# A helical minibinder against a Roseiflexus DNA polymerase beta domain protein

The binder covered a surface made mostly of loops, where the target's N-terminus lay near a glycine-containing turn and a longer stretch bearing prolines and aspartates. The target was the DNA polymerase beta domain protein region from Roseiflexus. All structures and changes in binding described here came from computation, not measurement.

Target sequence: MKWPDAQTVERALREWAQALAEQHSSVVRVGYIGSYARGDWGVGSDVDVVLIIAQSDLPFEQRAAAWDTTSLPVPVDLLVYTLDEWQNLPRDSRFAQVVEREARWVWER

Starting binder sequence: GLTEEEKKIEVEYALKSFAFYQEAQRKILAESKKGNYEAVRKIMKETKGLMEEIIKGIKDEESKRFLRNLIEKRDRKTLALLSQ

Co-folded model of the target and the binder:
């Protein structure tokens, strides 16, 4: 058994995102960034997942814990944005620049 | 240090430990949805204790660091959930 490679993680993310969107009509877009998106992952790498949902009553820092990522083959750092927050993301922010440079989108409404 | 074969065995063990940890997280989510927050706290404490024993037995430093970080990050998220 080896640490999951990028192909394995992306396939699992596509399946996870499809199932998630079927269960939750609020899901708008799913993608990932970081070492798996860049291809420089290694033993112990997690995957940085960006989930965009239509709306949320939770503060940003509490959203990730409400979503079940336990079917994925590596640890997940989940960032959950509302569509409004995503559309108003400052273009010059560090995060927006990372997303523009390396995000891989696996599901979209 | 470790031979390549020994390191592969340690990485495999780390992945199995991660799978065990993920099962505990699924139970935490299920109990949280029911409002059983005392059960959530109990599962967290029991799982942390078992994972700490597993980590003591791991010789590969990269694998050990992975499991330590895993527990620290996920416990913070679960504690945030419980504070709602």
């Amino acid at each position: 058994m080896k640490w999951p490679d990028a192909q394995t993680v992306e396939r699992a993310l596509r399946e996870w995102a499809q199932a998630l969107a079927e269960q939750h009509s609020s899901v708008v877009r799913v993608g990932y960034i970081g070492s798996y998106a860049r291809g420089d992952w290694g033993v112990g790498s997690d995957v940085d997942v960006v989930l965009i949902i239509a709306q949320s009553d939770l503060p940003f820092e509490q959203r990730a814990a409400a979503w079940d990522t336990t079917s994925l083959p590596v640890p997940v750092d989940l960032l959950v944005y509302t569509l409004d927050e995503w559309q108003n993301l400052p273009r010059d922010s560090r995060f927006a620049q990372v997303v523009e440079r390396e995000a891989r989108w696996v599901w979209e409404r | 240090g470790l031979t390549e074969e020994e390191k592969k065995i340690e990485v495999e063990y780390a992945l199995k430990s991660f799978a065990f940890y993920q099962e505990a997280q699924r139970k935490i989510l299920a109990e949280s949805k029911k409002g059983n927050y005392e059960a959530v706290r109990k599962i967290m404490k029991e799982t942390k204790g078992l994972m700490e024993e597993i980590i003591k037995g791991i010789k590969d430093e990269e694998s050990k660091r992975f499991l330590r970080n895993l527990i620290e990050k996920r416990d913070r998220k679960t504690l945030a959930l419980l504070s709602q």

In the starting design, the binder's first helix set Val11 against target Val43, Leu15 against the target's N-terminus, and Phe18 against target Pro73, Val74 and Pro75. Its third helix added Phe66, Leu70 and Lys73. Each mutant was made from the best design so far, called the template. Residues belong to the binder unless marked as the target's.

## The first helix and the interface rim

The first mutant had phenylalanine in place of Gln22, methionine in place of Gln25 and phenylalanine in place of Glu62. Of the two designs, the template was predicted to be by far the better binder. Gln22 had rested on target Thr70, while Gln25 and Glu62 only grazed the target. The mutant could not be placed reliably, and no single mutation could be blamed.

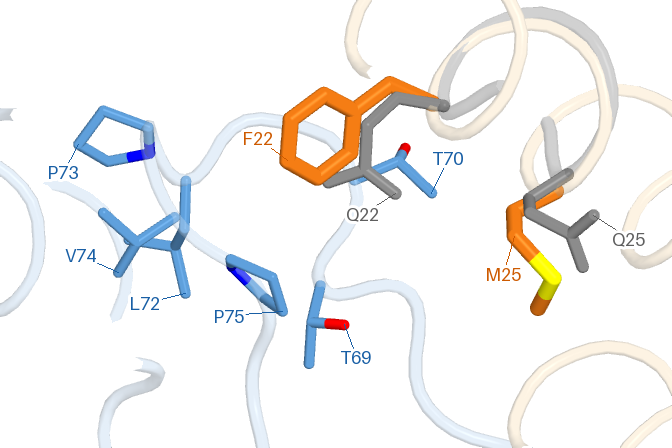
Phenylalanine in place of Gln22 and methionine in place of Gln25, overlaid on the template's pose near target Thr70 and Pro73, with old side chains gray, new ones orange and target residues blue. The close-ups each come from a single predicted structure, whose polar contacts are dashed; the discussion ignores those that don't recur across predictions.

Proline in place of Leu29 was expected to leave the binder far less able to bind. Leu29 had leaned on target Asp68, and no dependable binding mode remained. Proline lacks the amide hydrogen that a helix needs, so it probably distorted the first helix.

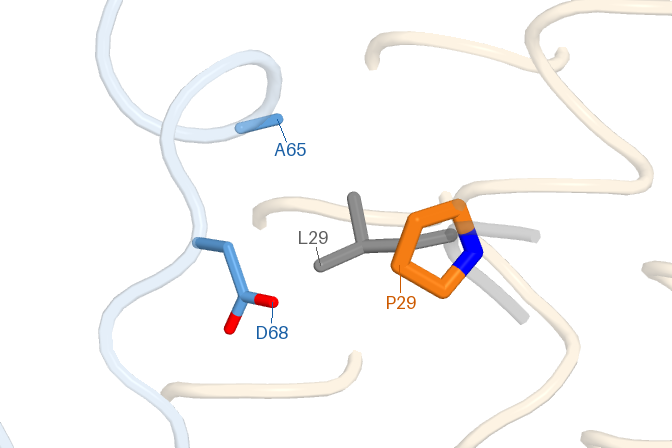
Proline in place of Leu29, overlaid on the template's pose near target Ala65 and Asp68.

With aspartate in place of Glu62, the design was modelled as a roughly equivalent binder, and the template was kept. The shorter side chain gave up a marginal contact between the third helix and target Val43, which apparently mattered little.

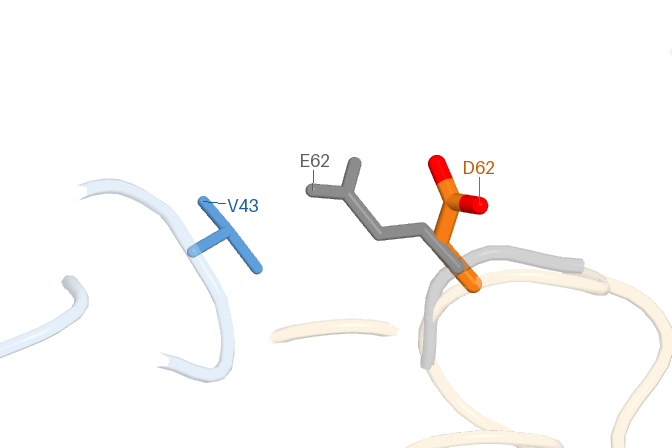
Aspartate in place of Glu62, beside target Val43.

## The hydrophobic centre and the loop around target Thr70

Another mutant combined tryptophan in place of Val11, glutamate in place of Arg26 and leucine in place of Phe66. Its predicted hold was far looser. Val11 had touched target Val43, Arg26 had hydrogen-bonded to the backbone of target Thr70, and Phe66 had covered target Trp3, Gly44 and Pro75. With all these sites altered and no credible complex, the cause stayed unresolved.

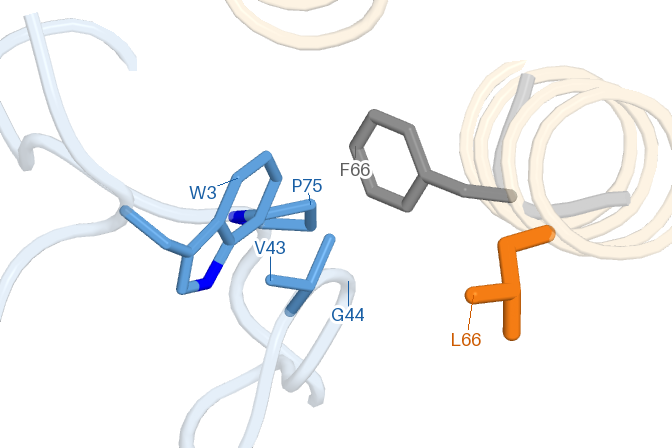
Leucine in place of Phe66, overlaid on the template's pose near target Trp3, Gly44 and Pro75.

Between the template and a mutant with tyrosine in place of Gln22 and phenylalanine in place of Arg26, the prediction strongly favored the template. Both original residues had met target Thr70. The mutant's placement was uncertain, but phenylalanine could not have supplied arginine's hydrogen bond.

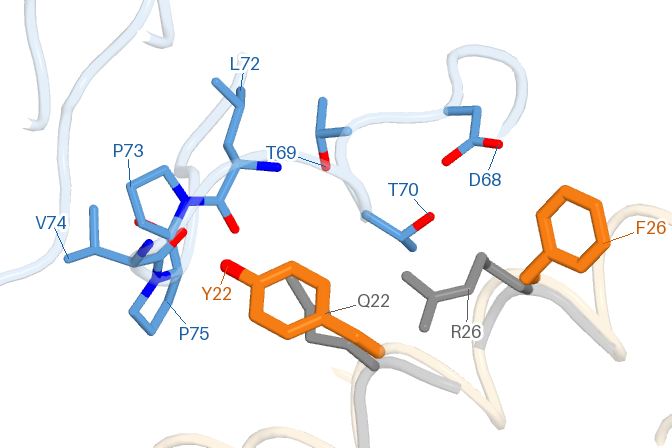
Tyrosine in place of Gln22 and phenylalanine in place of Arg26, overlaid on the template's pose near target Asp68, Thr70 and Leu72.

Tryptophan in place of Leu15, leucine in place of Phe18 and methionine in place of Leu70 were computed to weaken binding greatly. The original side chains had formed a hydrophobic patch running from the target's N-terminus to its Pro75. No clear binding mode emerged although the replacements were also hydrophobic, suggesting that shape mattered here.

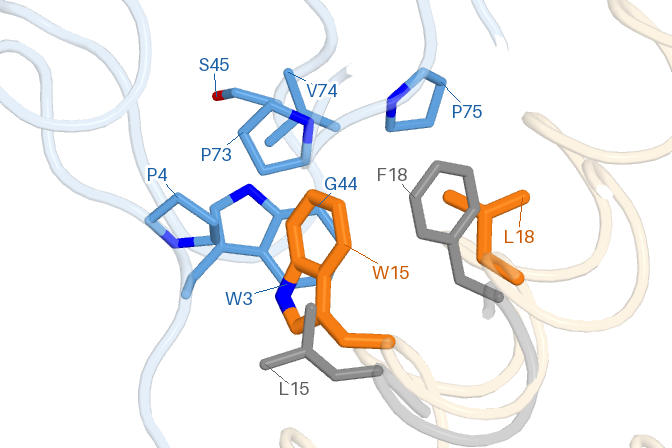
Tryptophan in place of Leu15 and leucine in place of Phe18, overlaid on the template's pose near target Trp3, Pro73 and Pro75.

Alanine in place of Leu29 gave a binder predicted to be inferior. The small side chain lost the contact with target Asp68. Because alanine suits helices, this loss, milder than with proline, probably reflected the missing packing.

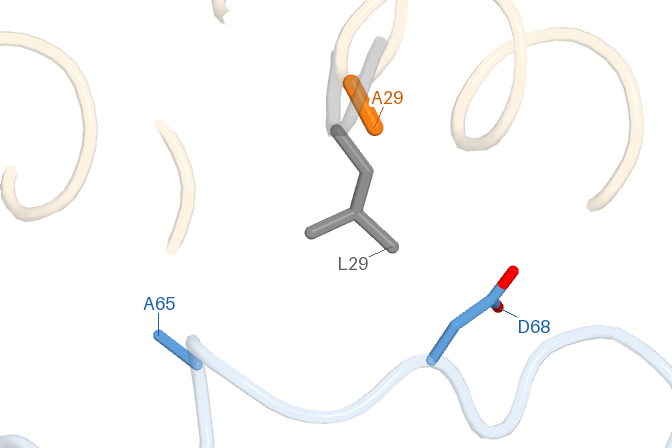
Alanine in place of Leu29, near target Ala65 and Asp68.

The next mutant carried tryptophan in place of Leu15, valine in place of Phe18 and tyrosine in place of Gln22. Its modelled grip was much looser, with no trustworthy placement. Removing the ring that lay across target Pro73 to Pro75 may have contributed, as may added bulk beside target Trp3 and Thr70.

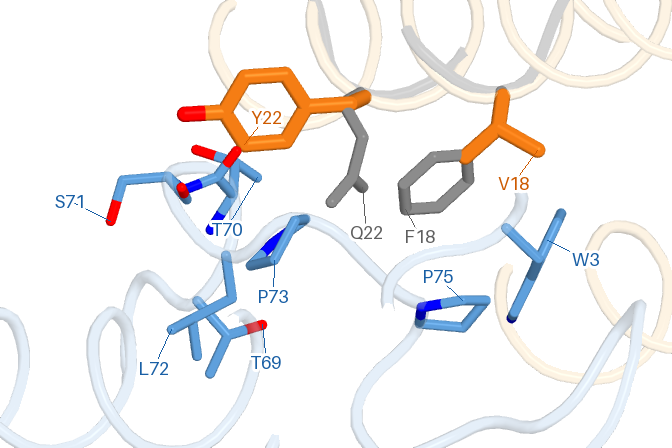
Tyrosine in place of Gln22 and valine in place of Phe18, overlaid on the template's pose near target Trp3, Thr70 and Pro73.

Of the template and a mutant with arginine in place of Gln22, the mutant was the better predicted binder, and it became the template. Arg22 still lay against target Thr70 and added hydrogen bonds to the backbone of target Thr70 and Leu72. Its long reach and guanidinium donors probably suited the loop's exposed carbonyls. The binder shifted, bringing Val11 and Ala14 against the target's N-terminus, while Arg26 lost its hydrogen bond and Leu15 and Phe66 lost some packing.

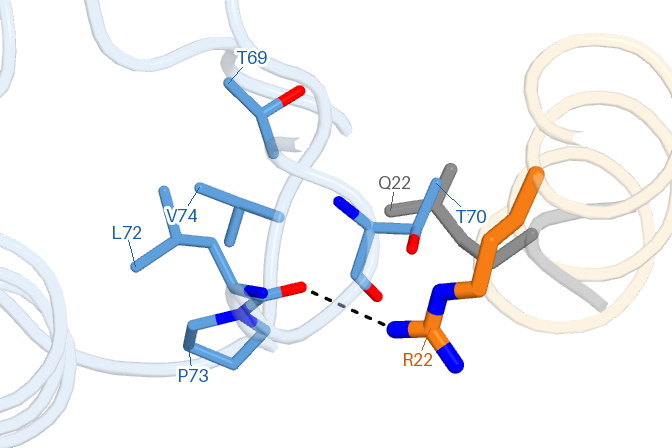
Arginine in place of Gln22, near target Thr70 and Leu72.

Methionine in place of Gln25 with glutamate in place of Ile54 was expected to leave the design far better able to bind, and both were carried forward. Direct contacts did not explain this: Met25 only brushed target Thr70, where glutamine had packed, and position 54, in the second helix, had no lasting target contact before or after. The binder shifted again, restoring the Arg26 hydrogen bond and seating Phe66 on target Trp3 and Gly44 while shedding some peripheral contacts. The benefit may therefore have been indirect, and neither mutation could be credited alone.

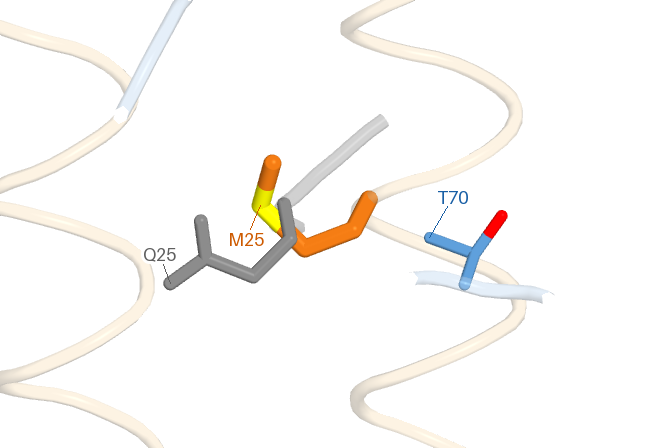
Methionine in place of Gln25, beside target Thr70.

With alanine in place of Glu10, valine in place of Leu15 and glutamate in place of Arg22, the binder was predicted to be greatly inferior and could not be positioned with confidence. Glu10 had skimmed target Val43, Leu15 had covered target Met1 and Trp3, and Arg22 had bonded to the target backbone from Thr70 to Leu72. Glutamate cannot donate such bonds, which plausibly accounted for part of the loss.

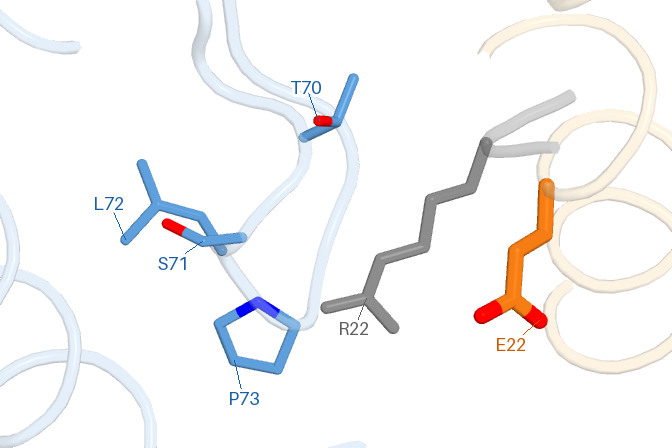
Glutamate in place of Arg22, overlaid on the template's pose near target Thr70, Ser71 and Leu72.

## The third helix and the surface around target Ala65

Isoleucine in place of Ala14 was paired with lysine in place of Leu81. The computed hold was far looser, and no convincing complex formed. Ala14 had sat against target Trp3 and Leu81 against target Ala65, so crowding at the former site or charge at the latter could have been responsible.

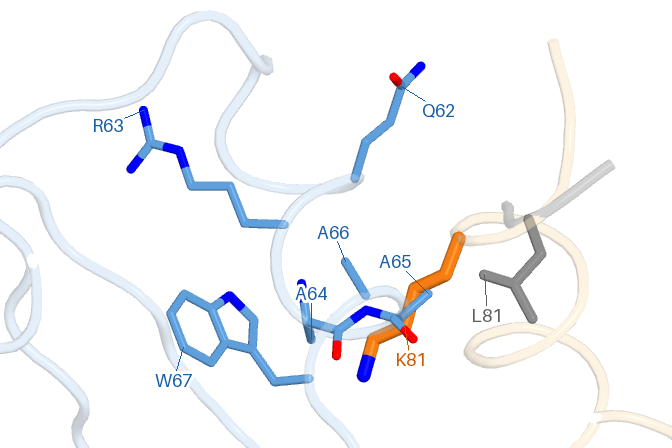
Lysine in place of Leu81, overlaid on the template's pose near target Ala65 and Ala66.

Against a mutant with alanine in place of Leu29 and threonine in place of Leu81, the template was much the better predicted binder. The leucines had contacted target Asp68 and Ala65, respectively, and the mutant's position was uncertain. The drop exceeded that for Ala29 alone, hinting that Leu81 mattered, although the templates differed.

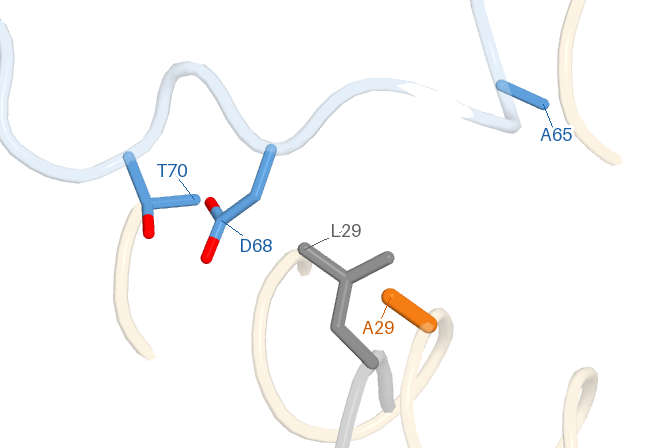
Alanine in place of Leu29, near target Ala65, Asp68 and Thr70.

Leucine in place of Arg26, asparagine in place of Lys73 and serine in place of Lys77 were predicted to leave the binder much less able to bind. Arg26 had bonded to target Thr70, Lys73 had formed salt bridges with target Asp46 and Asp77, and Lys77 had made only glancing contacts. No reliable complex resulted, perhaps because the mutations withdrew long hydrogen-bond donors and positive charge from an acidic surface.

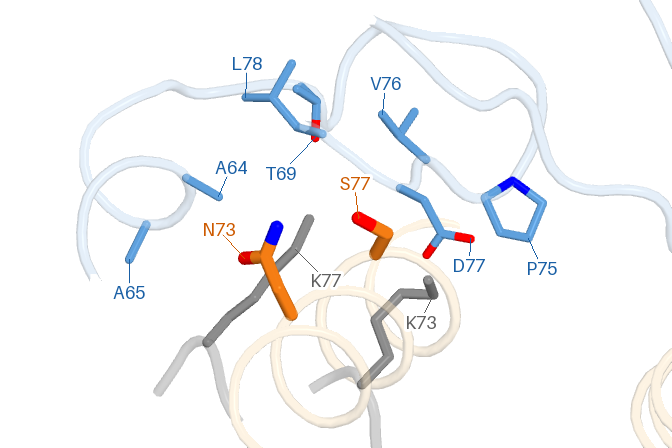
Asparagine in place of Lys73 and serine in place of Lys77, near target Ala65, Val76 and Asp77.

## The target's N-terminus

With methionine in place of Leu15, the design was modelled as about an equal binder, and leucine was retained. Methionine likewise rested on target Met1 and Trp3, as might be expected of a flexible hydrophobic residue of similar size. Arg22 lost its bond to target Leu72 without evident cost.

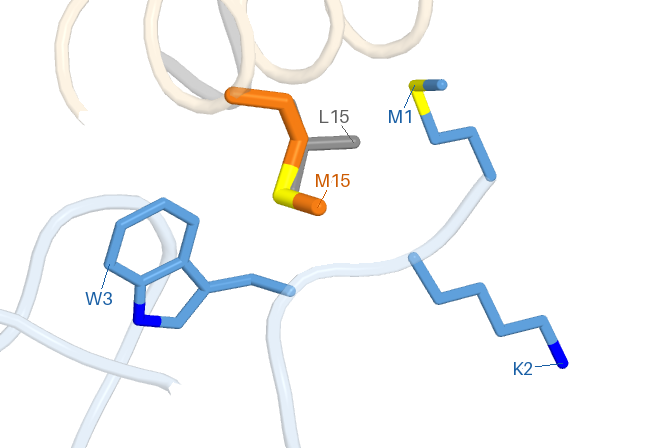
Methionine in place of Leu15, near target Met1, Lys2 and Trp3.

A further mutant had arginine in place of Glu10, asparagine in place of Val11 and glutamine in place of Lys77. Its predicted hold was tighter, and it became the template. Whereas valine had simply lain against target Lys2 and Val43, Asn11 hydrogen-bonded to the backbone of target Met1 and Trp3. Gln77 turned a faint contact into a bond to the backbone of target Ala65, while Arg10 remained marginal beside target Val43. Lys73 exchanged its salt bridge with target Asp46 for a backbone bond to target Val76, and Phe66 left target Pro75. The new amides plausibly suited the exposed backbone, though none of these mutations was introduced alone.

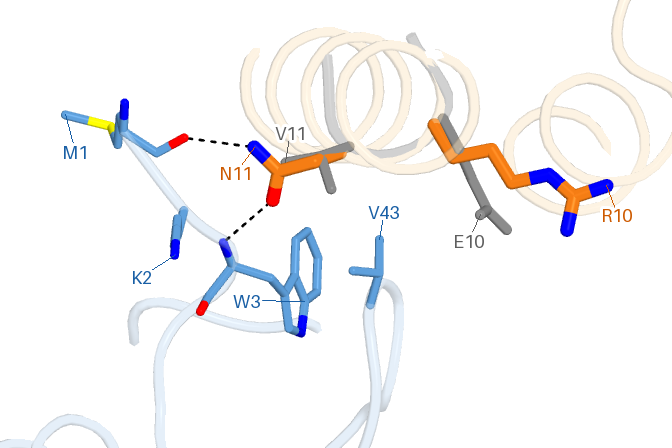
Asparagine in place of Val11 and arginine in place of Glu10, near target Met1, Trp3 and Val43.

Of the template and a mutant with glutamate in place of Asn11, neither was clearly the better predicted binder, so asparagine stayed. Glu11 kept the backbone bond to target Trp3, lost that to target Met1 and gained packing against target Val43. The lost bond thus appeared dispensable or compensated.

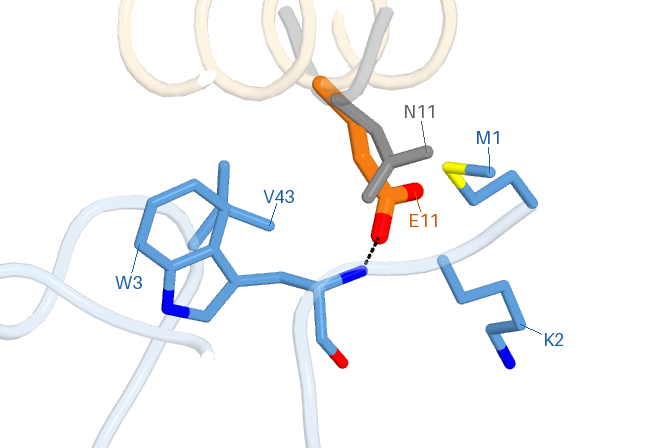
Glutamate in place of Asn11, near target Met1, Trp3 and Val43.

Histidine in place of Asn11 with leucine in place of Arg26 was expected to leave the design less able to bind. His11 made the same contacts as the tolerated glutamate, whereas Leu26 touched target Thr70 without a hydrogen bond. This pointed tentatively to position 26, but Gln77 also disengaged from target Ala65, and Arg22 lost its packing against target Thr70.

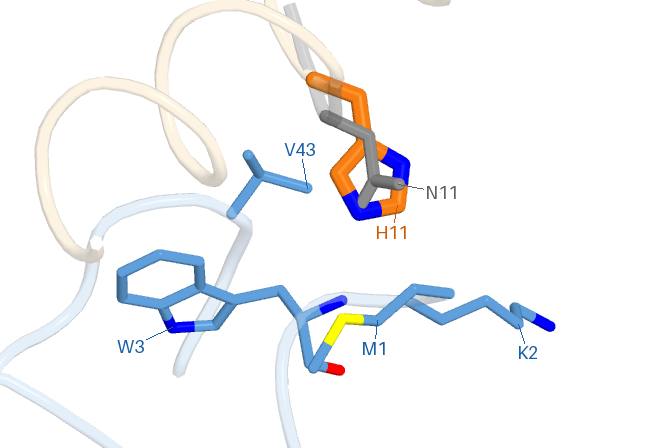
Histidine in place of Asn11, near target Lys2, Trp3 and Val43.

With tryptophan in place of Asn11, the binder was computed to be inferior. The ring lay against target Lys2 and Val43 but formed no backbone bond, and Lys73 lost contact with target Pro75. Extra bulk apparently did not make up for hydrogen bonding.

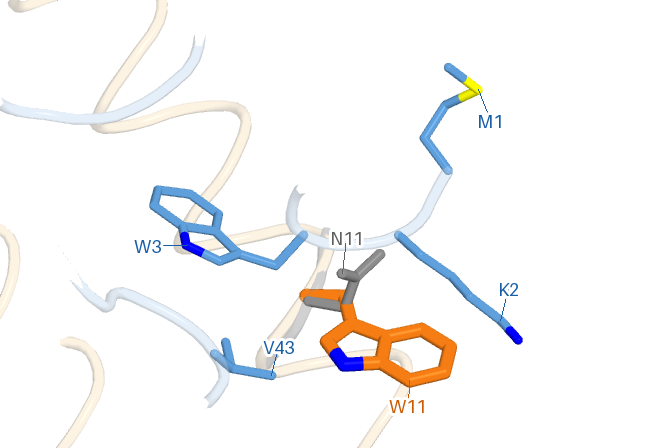
Tryptophan in place of Asn11, near target Lys2, Trp3 and Val43.

## The whole interface

The best design carried Arg10, Asn11, Arg22, Met25, Glu54 and Gln77. It was predicted to bind far better than the starting design, with a confidently modelled interface.

Final binder sequence: GLTEEEKKIRNEYALKSFAFYREAMRKILAESKKGNYEAVRKIMKETKGLMEEEIKGIKDEESKRFLRNLIEKRDRQTLALLSQ

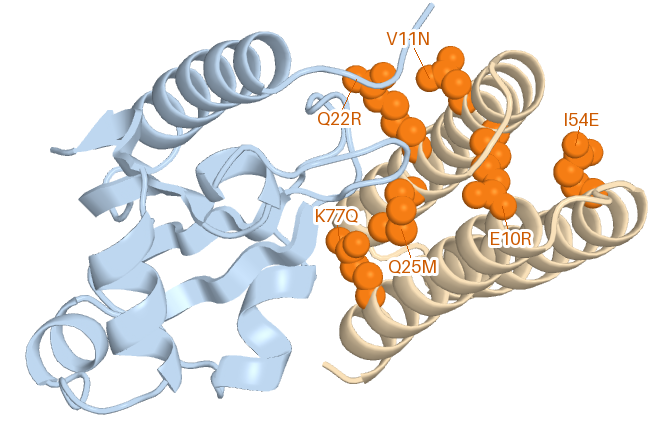
The final complex, with the target pale blue, the binder pale orange and side chains that differ from the start as orange spheres.

The predictions favored a hydrophobic centre flanked by hydrogen bonds to the target's backbone. The centre used a small Ala14, leucine or methionine at position 15, aromatic Phe18 and Phe66, and aliphatic Leu70 around target Trp3 and Pro75. Leu29 and Leu81 covered the edge near target Asp68 and Ala65. The favored polar residues were arginines at 22 and 26 for the target's Thr70 loop, asparagine or glutamate at 11 for its N-terminus, Gln77 for its Ala65, and Lys73 for its Val76 and Asp77. Met25 and Glu54 were favored as a pair despite little direct contact.

Single mutations argued against proline or alanine at 29 and tryptophan at 11. Combined mutations argued, less specifically, against reshaping the hydrophobic centre, putting polar residues at 81, placing aromatic or acidic residues at 22, or removing the long basic side chains at 26 and 73.